# Working Through Replacements on a Nanobody Against an Acinetobacter Immunity Protein

The target is an Immunity protein 35 domain-containing protein from Acinetobacter gyllenbergii, and the binder is a nanobody. No laboratory affinity measurements support the verdicts below; they are computed, as are the structures.

Target sequence: MKNISLDTAKEIIETKLTKISKESGEKCVIASIHELKDDRWIFGYNTEAFIKYNKISHCLAGNIPFFVSKTGELRHLTNDEYNSFLKKEN

Starting binder sequence: QVQLVESGGGLVQAEGSLRLSCLVSGDGFFAFNQGWYRQAPGKQREFVARILFFPNIKYADSVRGRFTISKDNSKKTLYLQMGSLQPEDTAVYYCRLKGKNSYWGQGTQVTVSS

Predicted starting complex, target first:
């Protein structure tokens, strides 16, 4: 079974964010990428207005990051996973 | 290639303020962990503050309430606003980006006189 590249993982996320952007009417972009062991990733996202142009009023809350598996499965982190990650990461 | 350039350090009297800047060049744009560390003479490098997953922020207990981390993505610059400075804050301050690898700046000296 072949692991996907970071570029492929980014493409998966960007496709998902395009859908989210259309549904919400607010353009969303990748805000951060965290590479885990074995070619797994956590992607943070927020609005383009906030990320690129510092429009603080457009900063999302409740935008739980996405997890992408080494074979390209996409899901949100659970709240427990997210909170555990924040607690451990310096 | 990722390069980090700190600036804004210097000599300041106790209770004073400084703002440190870290200009990021290259592929550091997507680093998930962006932060500041410091190293005082004879001590190990220690954590000061970091931003994850905009806008999740964490501070070391020793600086909470006195220091503020922020960033301006359009200028590719990470900031540390330091207030109520004490002699114990004297150190070389380093910015750090952590993505696939960790990248460090060369540091900027902050000296707080009593």
């Amino acid at each position: 079974m072949k692991n996907i590249s970071l570029d492929t993982a980014k493409e998966i996320i960007e496709t998902k964010l395009t859908k989210i952007s259309k549904e919400s009417g607010e353009k969303c972009v990748i805000a951060s990428i965290h590479e885990l062991k074995d070619d797994r990733w956590i992607f943070g996202y927020n609005t383009e207005a906030f990320i690129k142009y510092n429009k603080i009023s457009h900063c999302l809350a409740g935008n739980i990051p996405f997890f992408v598996s080494k074979t390209g499965e996409l899901r949100h982190l659970t709240n427990d996973e997210y909170n555990s990650f924040l607690k451990k990461e310096n | 290639q990722v390069q980090l350039v700190e600036s804004g350090g210097g000599l300041v009297q106790a209770e004073g303020s400084l703002r440190l800047s870290c200009l990021v060049s290259g592929d550091g744009f997507f680093a998930f962990n962006q932060g500041w560390y410091r190293q005082a003479p004879g001590k190990q490098r220690e954590f000061v503050a970091r931003i994850l997953f905009f806008p999740n922020i964490k501070y070391a207990d020793s600086v909470r309430g006195r220091f503020t981390i922020s960033k301006d993505n359009s200028k590719k610059t990470l900031y540390l606003q330091m207030g109520s400075l004490q002699p114990e804050d004297t150190a070389v301050y380093y910015c750090r980006l952590k993505g696939k690898n960790s990248y460090w700046g060369q540091g900027t000296q902050v000296t707080v006189s009593s």

Numbering runs sequentially along each chain, so it may differ from standard antibody schemes.

In the starting model, the binder lies across target strands and the helix and tail at the target's C-terminal end. From CDR1, F32 packs against target H34, F85 and E89, while N33 hydrogen-bonds to E89 and to the backbone of N90. From CDR2, L52 and F53 reach a largely greasy patch that includes F85 and P65, R50 hydrogen-bonds to the backbone of L86 and E89, and K58 hydrogen-bonds to N90. From CDR3, K98 forms a salt bridge with E89.

Each design below is compared with the template, meaning the best design so far.

## 1. P to I at position 55

How is predicted binding affected by P to I at position 55, in CDR2?

Result: Positively, and by a large margin; I55 enters the template. The binder's P55 packs against target C59, whereas I55 packs against F50. Nearby, L52 now also touches L86, F53 reaches Y82 and F54 reaches A31. A likely reason is that isoleucine offers a flexible, greasy side chain to an aromatic neighbour.

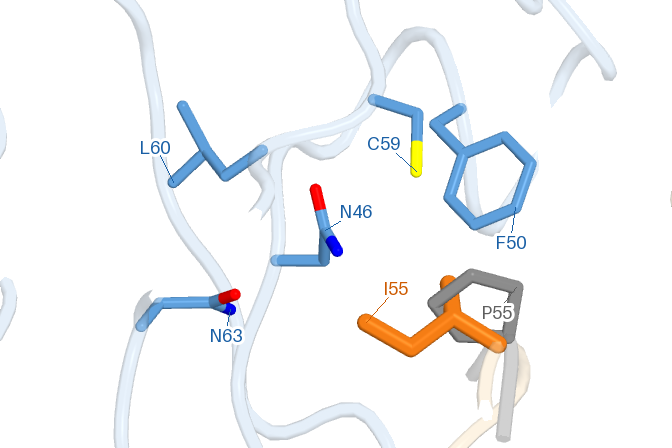
P to I at binder position 55, with the old side chain in gray, the new one in orange and target residues N46, F50, C59, L60 and N63 in blue. Each close-up shows one of several predicted models, with close polar atoms joined by dashes; the text goes by what most predictions agree on, which may be fewer bonds.

## 2. F to W at position 32

What verdict would you give F to W at position 32, in CDR1, for binding the target?

Result: Unfavourable; predicted binding goes down, and the template keeps F32. The contacts don't explain why. Both F32 and W32 pack against target I33, H34, F85 and E89, and W32 even adds a hydrogen bond to H34. Perhaps the bulkier tryptophan suits this spot less well, but that is only an inference.

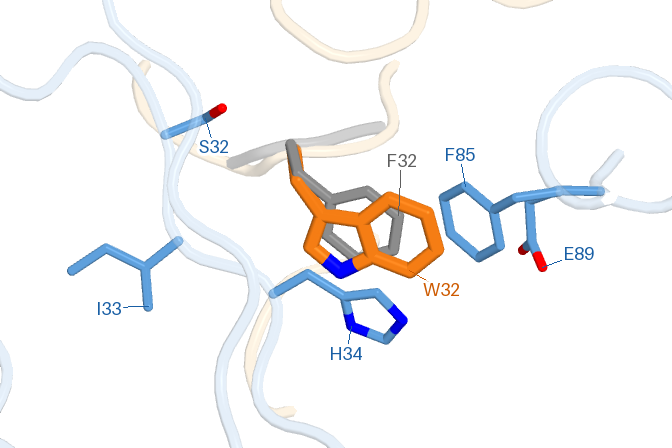
F to W at binder position 32, with target residues S32, I33, H34, F85 and E89.

## 3. R to K at position 50

Is predicted binding better after R to K at position 50, in CDR2, or not?

Result: Not. It is far worse, and R50 stays. In the template, R50 hydrogen-bonds to the backbone of target L86 and E89 and packs against N90. The model gives K50 no reliable placement, so its contacts can't be read. Both side chains are positively charged, so charge alone seems insufficient; arginine's larger polar end group probably matters here.

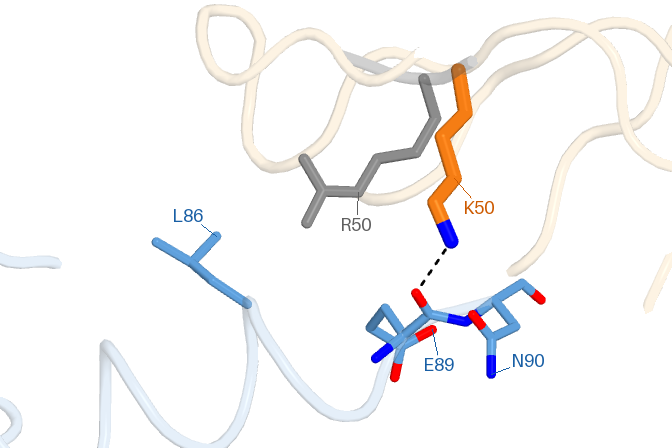
R to K at binder position 50, with target residues L86, E89 and N90.

## 4. L to I at position 52 with F to K at position 53

Does pairing L to I at position 52 with F to K at position 53, both in CDR2, impair predicted binding of this binder to the target?

Result: Yes, severely, and neither replacement is kept. L52 packs against target F85, L86 and E89, while F53 sits among I42, G44, P65, Y82 and F85. Neither new side chain is placed with confidence. Putting a charged lysine into F53's mostly greasy surroundings is a plausible cause, but this design alone can't separate the two changes.

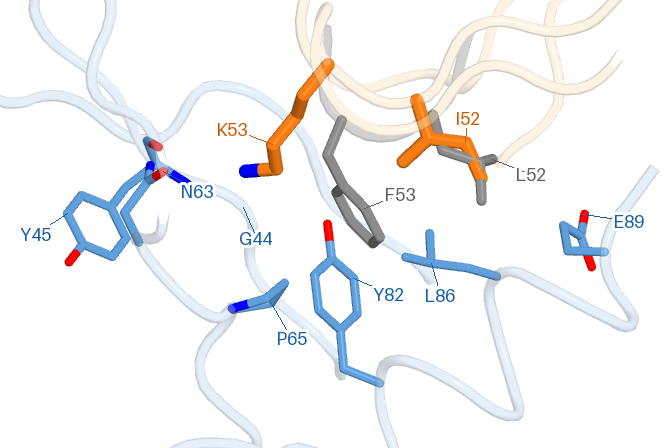
L to I at position 52 and F to K at position 53, laid onto the earlier design's pose, with target residues G44, Y45, N63, P65, Y82, L86 and E89.

## 5. I to W at position 55 with K to R at position 58

Tell me whether I to W at position 55 together with K to R at position 58, both in CDR2, affects how the binder is predicted to bind the target.

Result: It seems to: binding weakens greatly, and the template is unchanged. I55's packing against target F50 disappears, leaving W55 with only a marginal touch on Y82. R58, by contrast, keeps K58's hydrogen bonds to N90 and the backbone of K87, and adds others to the backbone of L86 and E89. The lost packing makes W55 the likelier problem, though the pair is not separated.

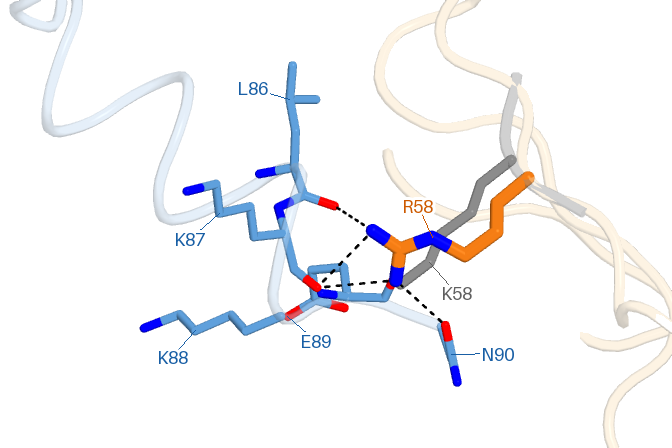
K to R at binder position 58, with target residues L86, K87, K88, E89 and N90.

## 6. F to S at position 53 with K to I at position 98

How is predicted binding affected by F to S at position 53, in CDR2, combined with K to I at position 98, in CDR3?

Result: Negatively, and strongly; both original residues remain. F53 packs against target I42, G44, P65, Y82 and F85, while K98 forms a salt bridge with E89. The model settles on no position for S53 or I98. Serine is small and polar, and isoleucine has no charge to offer E89, so either change could plausibly hurt. Their shares remain unknown.

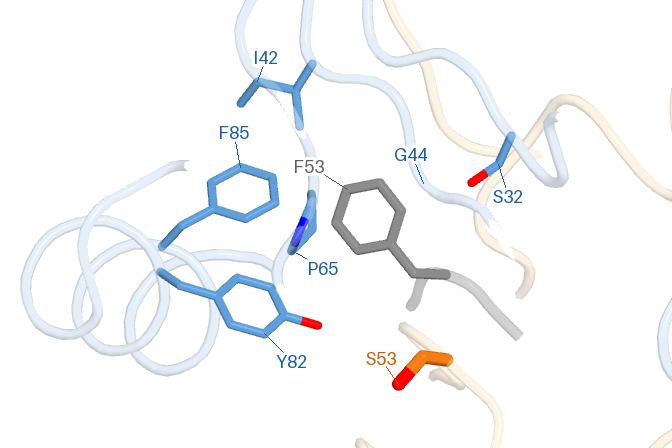
F to S at binder position 53, laid onto the earlier design's pose, with target residues S32, I42, G44, P65, Y82 and F85.

## 7. F to I at position 54 with R to Q at position 96

What verdict would you give F to I at position 54, in CDR2, plus R to Q at position 96, in CDR3, for binding the target?

Result: Unfavourable; predicted binding drops sharply, and the template stands. F54 packs against target A31 and I51, and R96 hydrogen-bonds to the backbone of N90. Both replacements lack a dependable modelled position. One removes an aromatic ring and the other a positive charge, but the result doesn't say which loss matters more.

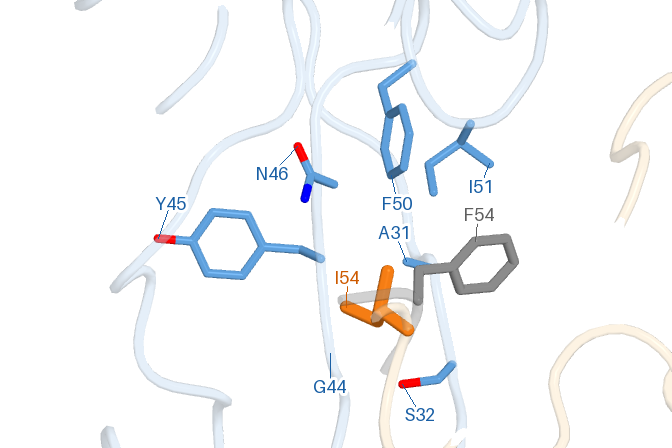
F to I at binder position 54, with target residues A31, S32, G44, Y45, N46, F50 and I51.

## 8. F to P at position 30 with R to K at position 50

Is predicted binding better after F to P at position 30, in CDR1, and R to K at position 50, in CDR2, or not?

Result: Not. It is far worse, and neither change is carried forward. F30 packs against target I51, and R50 makes its hydrogen bonds to the backbone of L86 and E89. Both new side chains are left without a trustworthy pose. R to K at position 50 was already strongly unfavourable alone, so it could account for this result, and P30 can't be judged here.

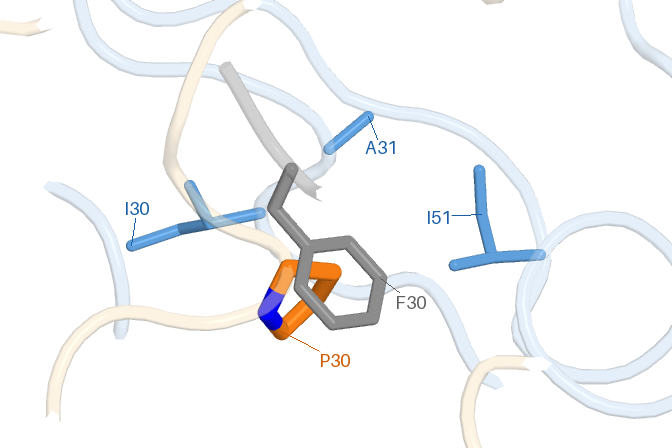
F to P at binder position 30, with target residues I30, A31 and I51.

## 9. K to N at position 58

Does K to N at position 58, in CDR2, impair predicted binding of this binder to the target?

Result: Yes, binding is badly impaired, and K58 stays. K58 hydrogen-bonds to the backbone of target K87 and to N90. N58 has no confident placement. Asparagine is polar but shorter and uncharged, so it may be unable to replace lysine's reach.

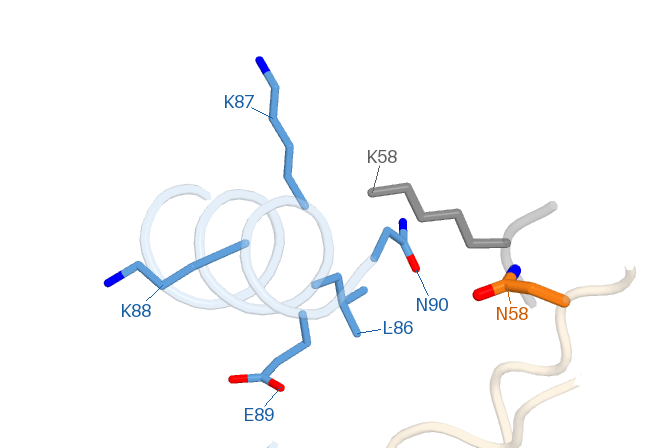
K to N at binder position 58, with target residues L86, K87, K88, E89 and N90.

## 10. G to A at position 28 with L to I at position 52

Tell me whether G to A at position 28, in CDR1, together with L to I at position 52, in CDR2, affects how the binder is predicted to bind the target.

Result: It seems to: binding improves, and both A28 and I52 join the template. Position 28 has no steady target contact before or after. I52 packs against the same target residues as L52: F85, L86 and E89. Nearby, F53 gains S32 and loses F85. These small shifts don't clearly explain the gain, and credit can't be divided. Still, I52 was also present in the failed pairing with K53, which makes K53 the stronger suspect there.

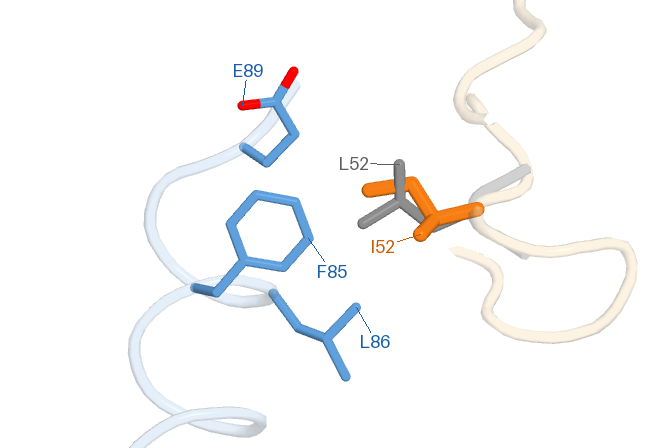
L to I at binder position 52, with target residues F85, L86 and E89.

## 11. F to R at position 32 with N to S at position 33

How is predicted binding affected by F to R at position 32 and N to S at position 33, both in CDR1?

Result: Negatively, by a large margin; the template is kept. F32 packs against target H34, F85 and E89, while N33 hydrogen-bonds to E89 and to the backbone of N90. The model is unsure where R32 and S33 go. R32 gives up the aromatic ring, and S33 is a shorter polar residue; either could contribute, but they were not tested apart.

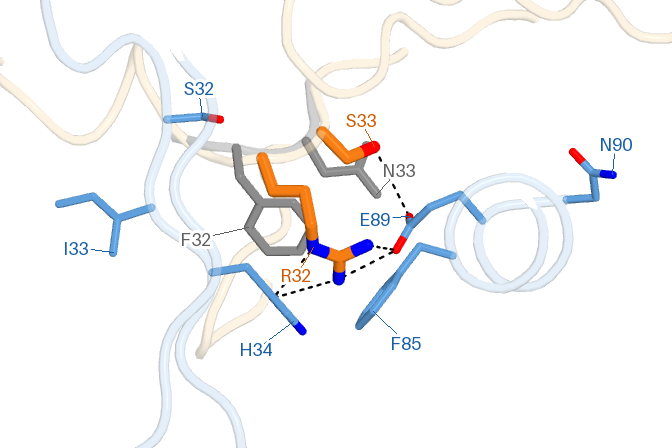
F to R at position 32 and N to S at position 33, with target residues S32, I33, H34, F85, E89 and N90.

## 12. I to L at position 55

What verdict would you give I to L at position 55, in CDR2, for binding the target?

Result: Unfavourable; predicted binding falls steeply, and I55 remains. This is surprising from the contacts: L55 keeps I55's packing against target F50 and adds C59. The neighbouring F54 does lose its contact with F50. Leucine is just as greasy as isoleucine, so side-chain shape may matter here, but the contacts don't settle it.

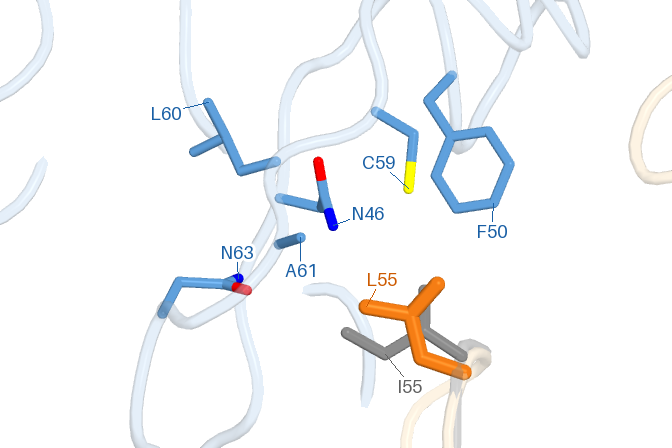
I to L at binder position 55, with target residues N46, F50, C59, L60, A61 and N63.

## 13. F to W at position 30 with F to H at position 32

Is predicted binding better after F to W at position 30 and F to H at position 32, both in CDR1, or not?

Result: Not. It is far worse, and both phenylalanines stay. F30 packs against target I51, and F32 against H34, F85 and E89. Neither W30 nor H32 has a clear modelled position. Histidine is aromatic but more polar than phenylalanine, which may suit F85 less well. W30's own effect is unresolved.

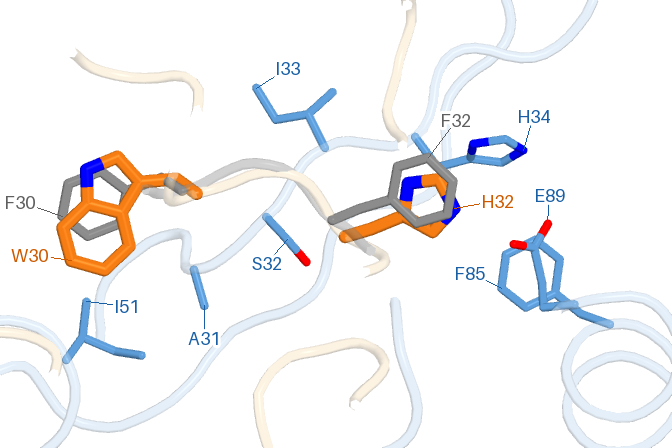
F to W at position 30 and F to H at position 32, with target residues A31, S32, I33, H34, I51, F85 and E89.

## 14. N to T at position 56

Does N to T at position 56, in CDR2, impair predicted binding of this binder to the target?

Result: Yes, severely, and N56 is retained. N56 packs against target L86, while T56 can't be placed confidently. That single contact doesn't explain so large a loss. The two residues are both polar and similar in size, so the prediction shows sensitivity here without revealing its source.

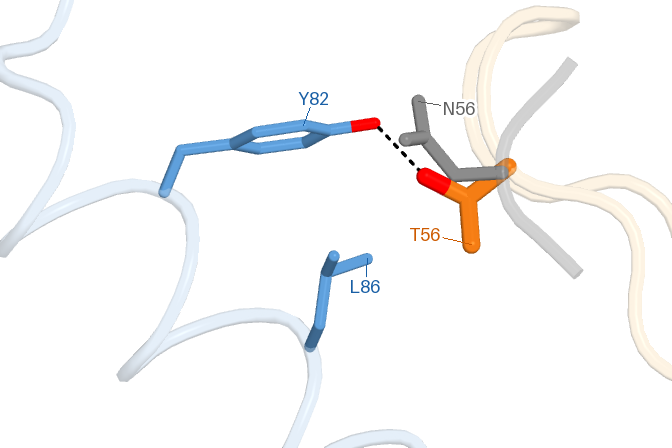
N to T at binder position 56, with target residues Y82 and L86.

## 15. F to D at position 53 with K to R at position 98

Tell me whether F to D at position 53, in CDR2, along with K to R at position 98, in CDR3, affects how the binder is predicted to bind the target.

Result: It seems to: binding weakens greatly, and the template doesn't change. F53 packs against target S32, I42, G44, P65 and Y82; K98 forms its salt bridge with E89. Neither D53 nor R98 is confidently positioned. R98 preserves the positive charge, whereas D53 brings a negative charge to a mostly greasy pocket, so D53 is the likelier culprit, though unproven.

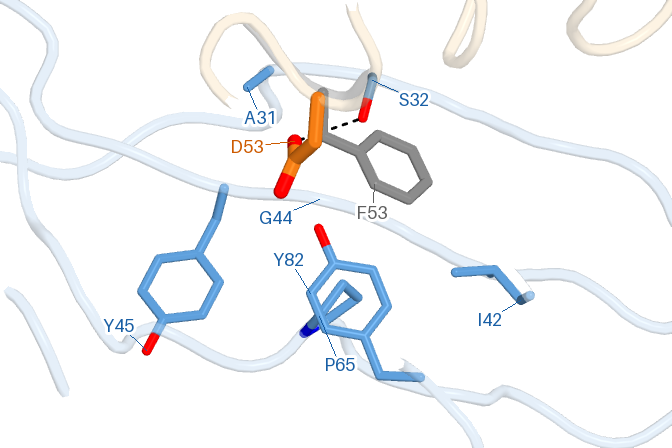
F to D at binder position 53, with target residues A31, S32, I42, G44, Y45, P65 and Y82.

## 16. F to P at position 30

How is predicted binding affected by F to P at position 30, in CDR1, on its own?

Result: Negatively, and strongly; F30 stays. F30's packing against target I51 gives way to P30 packing against S32. Elsewhere, I55 loses F50 and R96 loses its hydrogen bond to the backbone of N90. Y37 gains a hydrogen bond to that backbone, and F53 regains F85, but these don't offset the predicted damage. Losing the aromatic ring is a reasonable explanation.

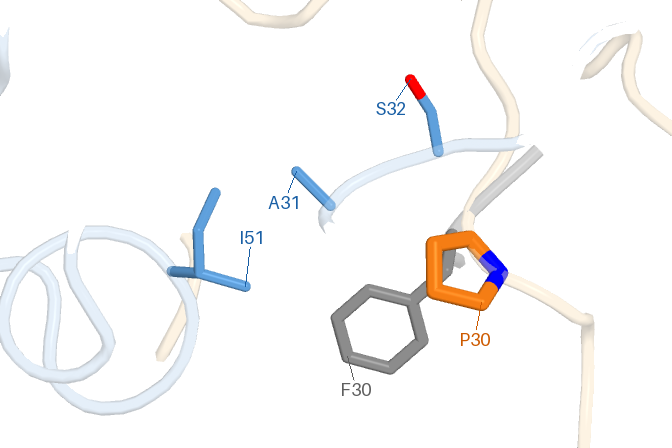
F to P at binder position 30, with target residues A31, S32 and I51.

## The Best Design and What This Target Wants

The best design carries three replacements: G to A at position 28, L to I at position 52 and P to I at position 55. Its predicted binding is far better than the starting design's.

Final binder sequence: QVQLVESGGGLVQAEGSLRLSCLVSGDAFFAFNQGWYRQAPGKQREFVARIIFFINIKYADSVRGRFTISKDNSKKTLYLQMGSLQPEDTAVYYCRLKGKNSYWGQGTQVTVSS

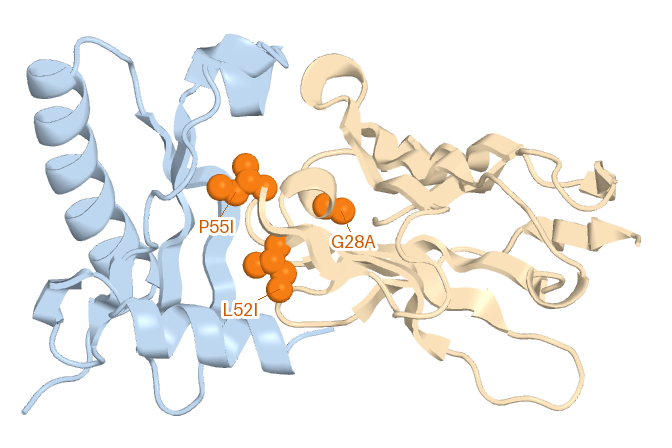
The whole final complex, with the target in pale blue, the binder in pale orange and the side chains that differ from the start as orange spheres.

The predictions favor a greasy, aromatic-rich surface framed by specific polar contacts. At binder position 30, phenylalanine packs against target I51, and proline alone is strongly disfavored. At position 32, phenylalanine beats tryptophan; arginine and histidine appear only in failed pairs. Position 53 favors phenylalanine among I42, G44, P65 and Y82. Lysine, serine and aspartate all fail there, though always alongside another change. F54 also packs against the target's greasy side chains, but its replacement was never isolated.

Position 55 favors isoleucine over proline and leucine, so greasiness alone is not enough; tryptophan failed only in a pair. Isoleucine at position 52 is compatible with the best design, but its share of the gain is unknown.

Among the polar positions, keep R50 for the backbone of L86 and E89, and K58 for N90 and the backbone of K87. Lysine at 50 and asparagine at 58 are strongly disfavored, while arginine at 58 remains unjudged alone. N56 should also stay, although the contacts don't say why threonine fails. N33, R96 and K98 make plausible polar or charged contacts with E89 or N90, but their replacements were tested only in pairs. The safest course is to preserve these contacts, avoid polar or charged side chains in the greasy patch, and not assume that similar residues are interchangeable.